Interviewer: The target is HicA, the toxin of a toxin-antitoxin system: MSVQKRKRELLRLAQAICPAATIEHSGHHLQITIRGPNGSRKVFCASTAGDHRDTKNIKRDILGAARATGLIAVNNNDRT

The starting nanobody, numbered sequentially along its chain, is: EVQLVESGGGLVQAGGSLRLSCVASGITIGDDVNAWYRQPPGNERDWVATIVDDGTVLADSVKGRFTVSRDNAKNTLYLQMNSLEPEDTATYYCWDSEADIWGQGTLVTVSS

The predicted pose of the binder on its target:
């Protein structure tokens, strides 16, 4: 998978949660910026990795950033 | 074959309610990030609502009026729309993040 295709896929995922999200390629990494009411956070991932486990980990990190910045409304359930 | 199929759109008067459904096949939506978007006539596609395992995210313009939910047994995503306004007129699309696919859309028209 090319770096450009990986950038587009990850940005689409990030923007589904945070419409203002951006992504930049820096060296061997991609940097996703999540912006919410309580500030912003950065999610880093390798620019060339692309298997299912990698994507699942990145999705989890994006969701964590969204919670930390106040974008996700918690459904009052405790999660482990 | 992976597909998402939206339904439940139609013509409704302002103040009314509609419930949109999105049935998935070829994929399971229960542990995924799923979202509703809408495209008003002549405008860009707008994000409406997202559902994840432990929460939902709603656009400010629909908070208090719309609710997103899913039924894992039926592999179906729902958008409950209450207190509809003419500004809600759009084609509504569901989206699945794992497959990165869209449905064909369902048209909602809200008349004054």
């Amino acid at each position: 998978m090319s770096v450009q295709k990986r950038k587009r896929e990850l940005l689409r995922l990030a923007q589904a949660i945070c419409p203002a999200a951006t992504i930049e390629h820096s060296g061997h990494h991609l940097q996703i910026t999540i912006r919410g009411p309580n500030g912003s956070r950065k999610v880093f991932c390798a620019s060339t990795a692309g298997d299912h486990r990698d994507t699942k980990n990145i999705k989890r990190d994006i969701l964590g950033a969204a919670r930390a910045t106040g974008l996700i409304a918690v459904n009052n359930n405790d999660r482990t | 074959e992976v597909q998402l199929v939206e339904s439940g759109g139609g013509l409704v008067q302002a103040g009314g309610s509609l419930r949109l459904s999105c049935v998935a096949s070829g994929i399971t939506i229960g542990d995924d990030v799923n979202a509703w978007y809408r495209q008003p006539p002549g405008n860009e596609r707008d994000w409406v609502a997202t559902i994840v395992d432990d929460g939902t995210v709603l656009a400010d313009s629909v908070k208090g009026r719309f609710t997103v939910s899913r039924d894992n047994a039926k592999n179906t995503l729902y958008l409950q729309m209450n207190s509809l306004e003419p500004e809600d007129t759009a084609t509504y699309y569901c989206w699945d993040s794992e497959a990165d696919i869209w449905g064909q859309g369902t048209l909602v028209t809200v008349s004054s």

All structures and binding effects here are computational predictions, not experimental measurements.

What happens with D54E and D100E in the binder?

Designer: This candidate is predicted to bind worse. In the parent, the best design so far, Asp54 rests against target Arg79 and Asp100 forms a salt bridge with target Arg12. Glutamate keeps the charge but reaches farther, which may upset either contact. No reliable pose emerges, and the parent stays.

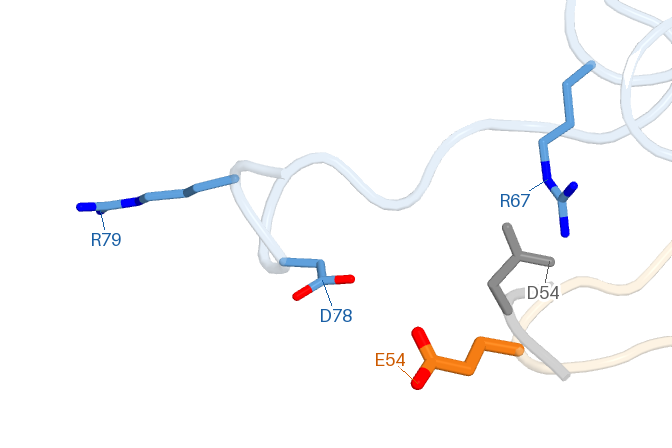
D54E is shown with target Arg67, Asp78 and Arg79, with the old side chain gray, the new one orange and target residues blue. Each close-up shows one of several predicted models, with close polar atoms joined by dashes; the description keeps to bonds found in a majority of the models.

Interviewer: What about V33T with G55E?

Designer: It is predicted to bind far worse. Binder Val33, in CDR1, lies against target Ile17, Lys59 and Leu63, while Gly55 grazes target Asn75. A hydroxyl may suit that largely hydrophobic patch poorly, but without a dependable pose, the new glutamate could equally be responsible.

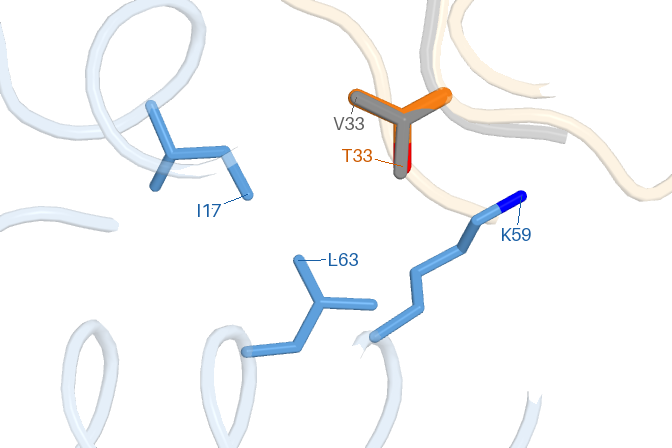
V33T is overlaid on the parent's pose beside target Ile17, Lys59 and Leu63.

Interviewer: And D54E with T56S?

Designer: The pair is predicted to be neutral and is not kept. Binder position 54 trades its contact with target Arg79 for a salt bridge to Arg67, while position 56 loses a faint contact with target Asn75. Since D54E is tolerated here, D100E becomes the likelier cause of the first candidate's decline.

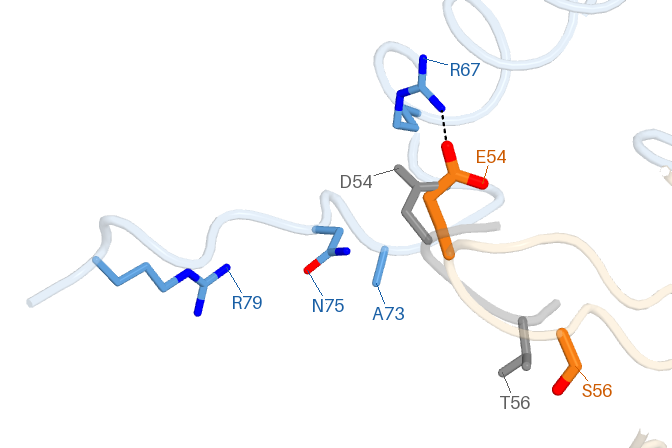
D54E and T56S appear with target Arg67, Ala73, Asn75 and Arg79.

Interviewer: How do T50S and E98Y fare?

Designer: Together they are predicted to be deleterious. The parent's Thr50 hydrogen-bonds to the backbone of target Ala16, and its Glu98 brushes target His52 and Lys59. Serine may hold its hydroxyl less firmly, or tyrosine may fit poorly, but the uncertain pose leaves the cause open.

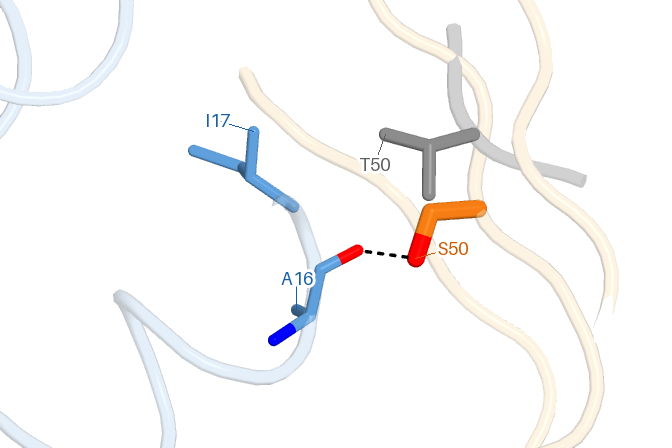
T50S is shown beside target Ala16 and Ile17.

Interviewer: What do V57I and S97A do?

Designer: This candidate is predicted to bind about as well as the parent, which stays. Binder Ile57 settles against target Ile17 and Ile72, which valine only skims. Ala97 loses serine's hydrogen bond to target Lys59 and just reaches Leu13. The gain and loss may cancel.

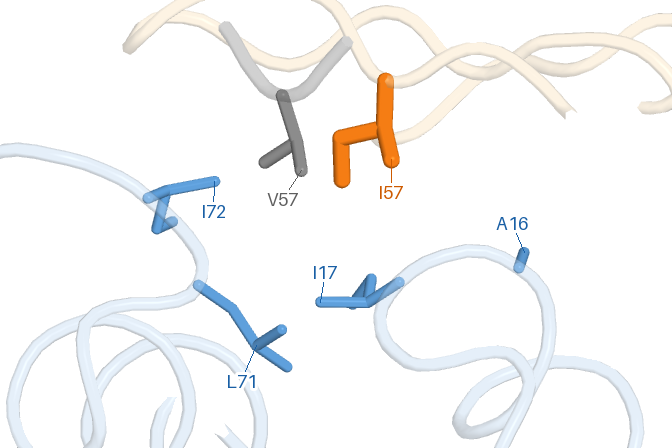
V57I appears among target Ala16, Ile17, Leu71 and Ile72.

Interviewer: And E98W with D100E?

Designer: They are predicted to be strongly deleterious, with no convincing pose. A bulky indole replaces the glutamate near target His52 and Lys59, and the acid paired with target Arg12 is lengthened again. Either could contribute.

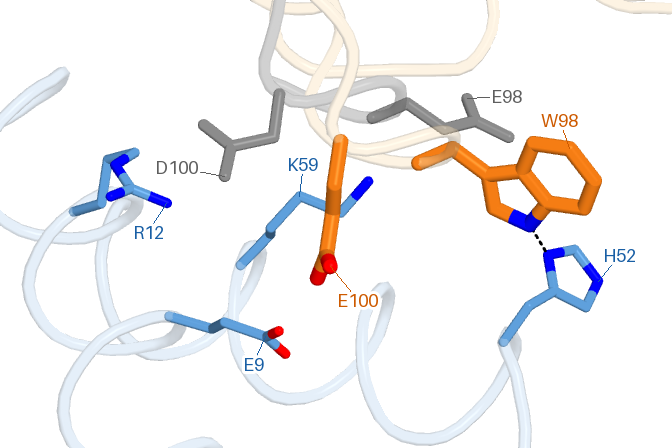
D100E and E98W are shown with target Glu9, Arg12, His52 and Lys59.

Interviewer: What comes of V33I and D54G?

Designer: This candidate is predicted to bind better and becomes the parent. Binder Ile33 still meets target Lys59 and Leu63, though not Ile17. Gly54 gives up target Arg79 for glancing contacts with Ala73 and Asn76, and binder Asp53 gains a backbone hydrogen bond to target Arg67. Glycine's flexibility may let CDR2 make that bond, but neither substitution is tested alone.

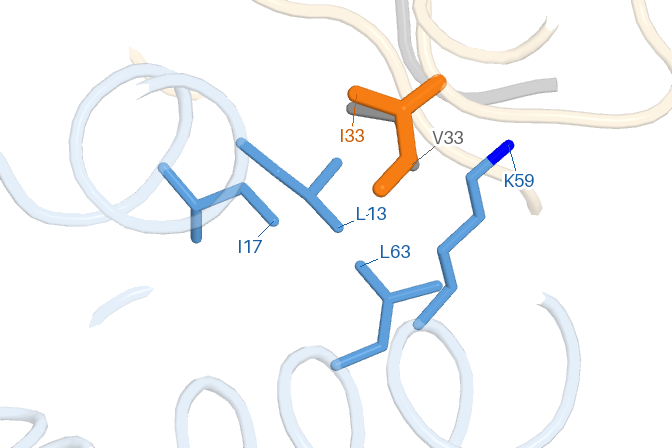
V33I is shown with target Leu13, Ile17, Lys59 and Leu63.

Interviewer: What about G55S, V57A and S97Y on that parent?

Designer: The trio is predicted to bind far better, and all three carry forward. Where Gly55 grazes target Asn76, Ser55 hydrogen-bonds to target Arg67 and leans on Ile72. Binder position 57 moves from target Ile72 to Leu71. In CDR3, Tyr97 exchanges serine's hydrogen bond to target Lys59 for a backbone hydrogen bond with Arg12, and lies along target Arg12, Leu13 and Ala16, a helical surface that plausibly suits a broad ring.

The pose also shifts. Binder Ile33 gains target Ala16 and Ile17, binder Asp53 takes over from Asp32 in the salt bridge to target Lys59, and binder Trp47 loses its hydrogen bond and packing with target Ala16. The credit belongs to the combination.

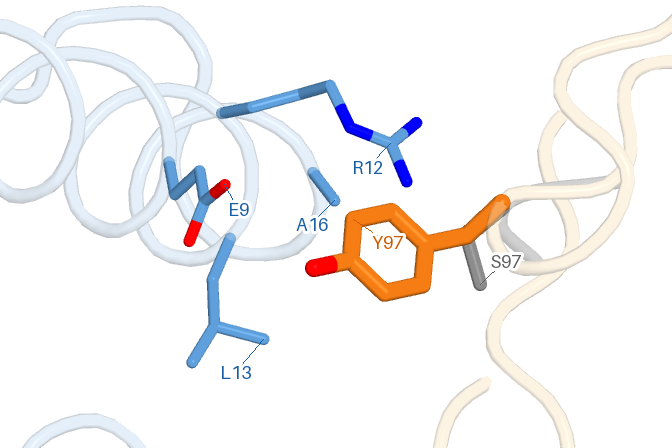
S97Y appears with target Glu9, Arg12, Leu13 and Ala16, with the old binder overlaid on the new pose.

Interviewer: How about L58Y and E98F?

Designer: They are predicted to be neutral and are left behind. Binder Tyr58 gains only a light touch on target Leu71, and Phe98, like the glutamate, scarcely reaches target Arg12. Added packing between binder Asp100 and that arginine brings no evident benefit.

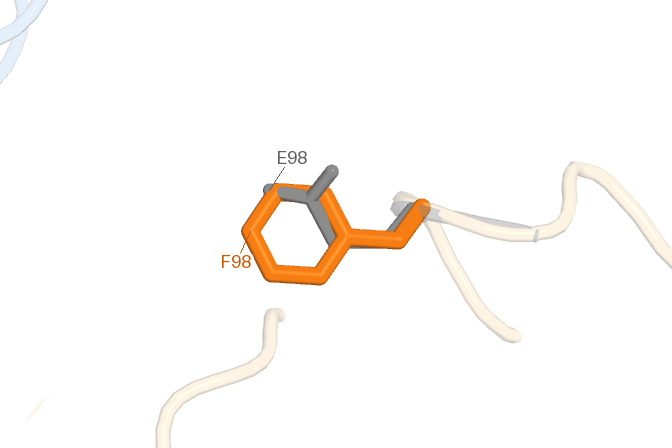
E98F is shown with no target residue close enough to draw.

Interviewer: And V52L with Y97L?

Designer: That candidate is predicted to bind far worse and cannot be placed reliably. The parent's Val52 sits against target Leu63, and its Tyr97 covers target Arg12, Leu13 and Ala16. Leucine is hydrophobic too, so shape may matter at one or both positions.

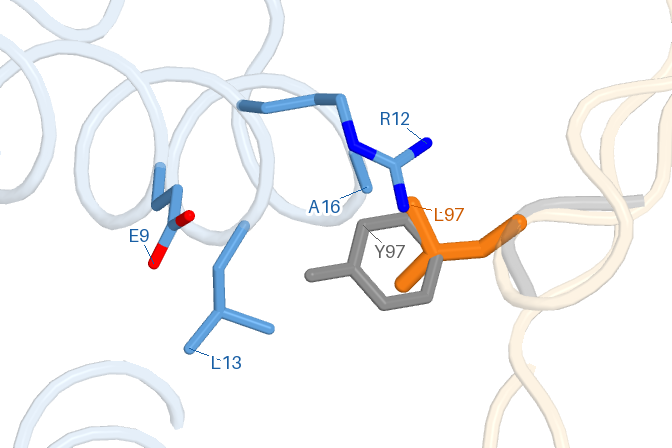
Y97L is overlaid on the parent's pose beside target Glu9, Arg12, Leu13 and Ala16.

Interviewer: What happens with S55N, W95I and Y97D?

Designer: The set is predicted to be strongly deleterious, leaving the pose unresolved. It alters the serine bonded to target Arg67 and removes two rings that rest on target Ala16. Lost aromatic packing is a plausible cause, though not an isolated one.

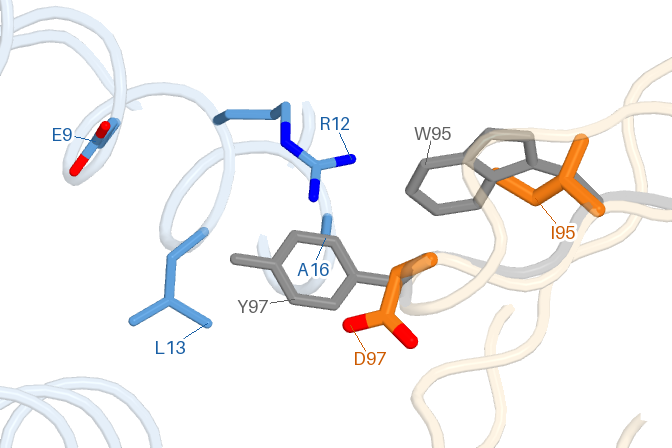
Y97D and W95I are overlaid on the parent's pose with target Glu9, Arg12, Leu13 and Ala16.

Interviewer: What about N34T and E98F?

Designer: This pair is predicted to be neutral, so the parent stands. Binder position 34 has no lasting target contact before or after. Phe98 remains at the fringe of target Arg12, against which binder Asp100 again gains packing.

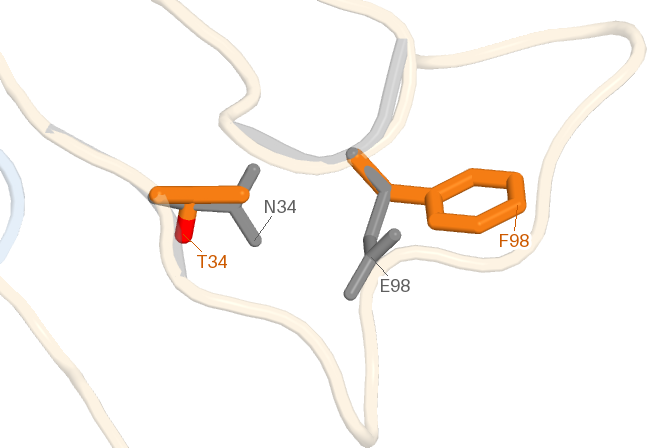
E98F and N34T are shown with no target residue near enough to draw.

Interviewer: And S55D with Y97W?

Designer: The candidate is predicted to bind far worse, with no trustworthy pose. Aspartate might seem a natural partner for target Arg67, but it may not reproduce serine's fit beside target Ile72. Tryptophan may also be too large for tyrosine's place on the helix.

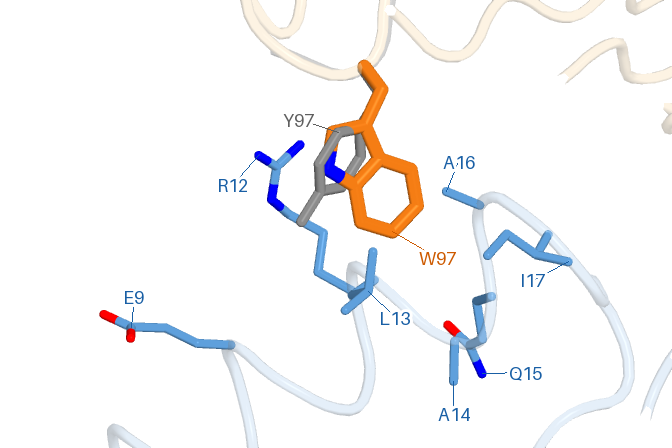
Y97W is overlaid on the parent's pose with target residues including Arg12, Leu13 and Ala16.

Interviewer: How do D53N, E98V and D100E fare?

Designer: They are predicted to be strongly deleterious. The parent's Asp53 and Asp100 form salt bridges with target Lys59 and Arg12, while its Glu98 is peripheral. Neutralizing one aspartate and lengthening the other may disturb both bridges, though the new pose is too uncertain to tell.

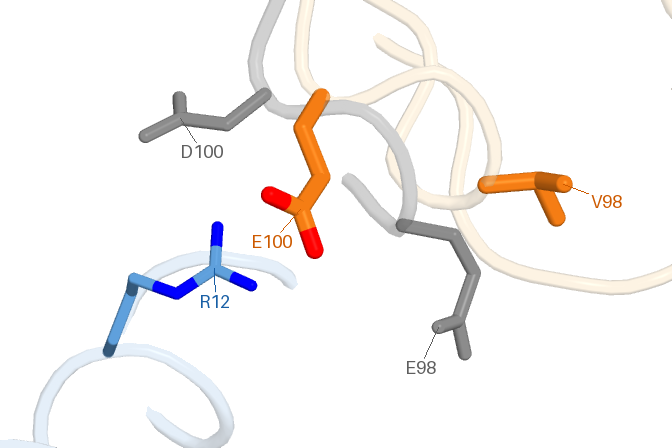
D100E and E98V are overlaid on the parent's pose beside target Arg12.

Interviewer: What about G54T, W95P and Y97F?

Designer: This combination is predicted to bind far worse and finds no clear pose. Threonine restricts the loop near target Asn75 and Asp78, proline removes a ring from target Ala16 and constrains the backbone, and phenylalanine drops tyrosine's hydroxyl. Their effects cannot be separated.

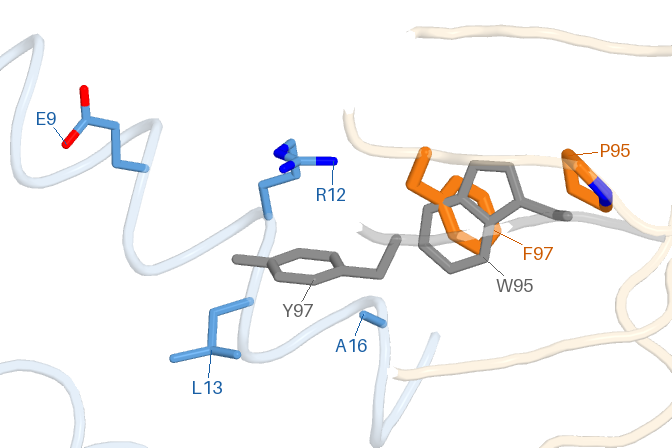
Y97F and W95P are overlaid on the parent's pose with target Glu9, Arg12, Leu13 and Ala16.

Interviewer: And N34T with L58R?

Designer: This candidate is predicted to bind better, and both are kept. Binder position 34 still makes no steady contact, while Arg58 just reaches target Leu71, where leucine has no stable partner. N34T appears earlier in a neutral pair, which hints at L58R, but the contacts do not explain the gain.

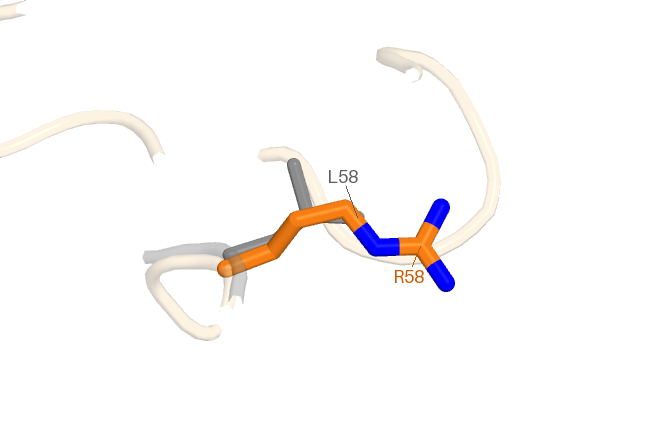
L58R is shown with no target residue close enough to draw.

Interviewer: Which design is best overall?

Designer: The one carrying V33I, N34T, D54G, G55S, V57A, L58R and S97Y has a confidently modelled interface and is predicted to bind far better than the start: EVQLVESGGGLVQAGGSLRLSCVASGITIGDDITAWYRQPPGNERDWVATIVDGSTARADSVKGRFTVSRDNAKNTLYLQMNSLEPEDTATYYCWDYEADIWGQGTLVTVSS

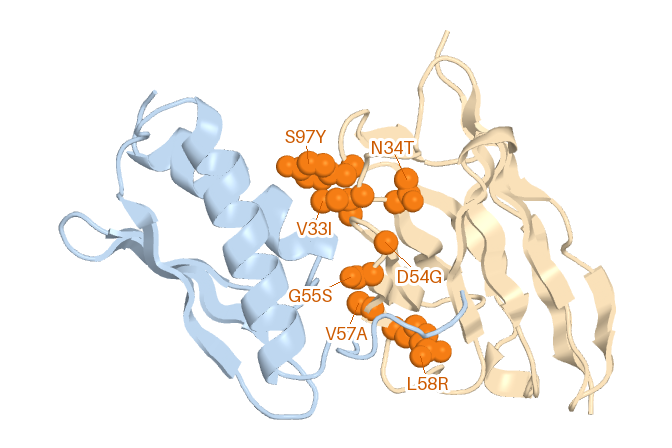
The final complex shows the target in pale blue and the binder in pale orange, with side chains that differ from the start as orange spheres.

Interviewer: What does this target want from a binder?

Designer: The predictions favor hydrophobic cover for its helices, flanked by polar partners for its basic residues. Binder Ile33 and Val52 supply branched side chains for target Ala16, Ile17 and Leu63. Binder Trp95 and Tyr97 supply rings for the surface formed by target Arg12, Leu13 and Ala16. Framework Trp47 meets target Pro19 and shares target Leu71 with the binder's small Ala57.

Around these, the predictions favor binder Asp53 for target Lys59, Asp100 for target Arg12 and Ser55 for target Arg67. They argue against glutamate at binder position 100, a polar residue at 33, and replacing Trp95 or Tyr97, although each warning comes from candidates with several substitutions.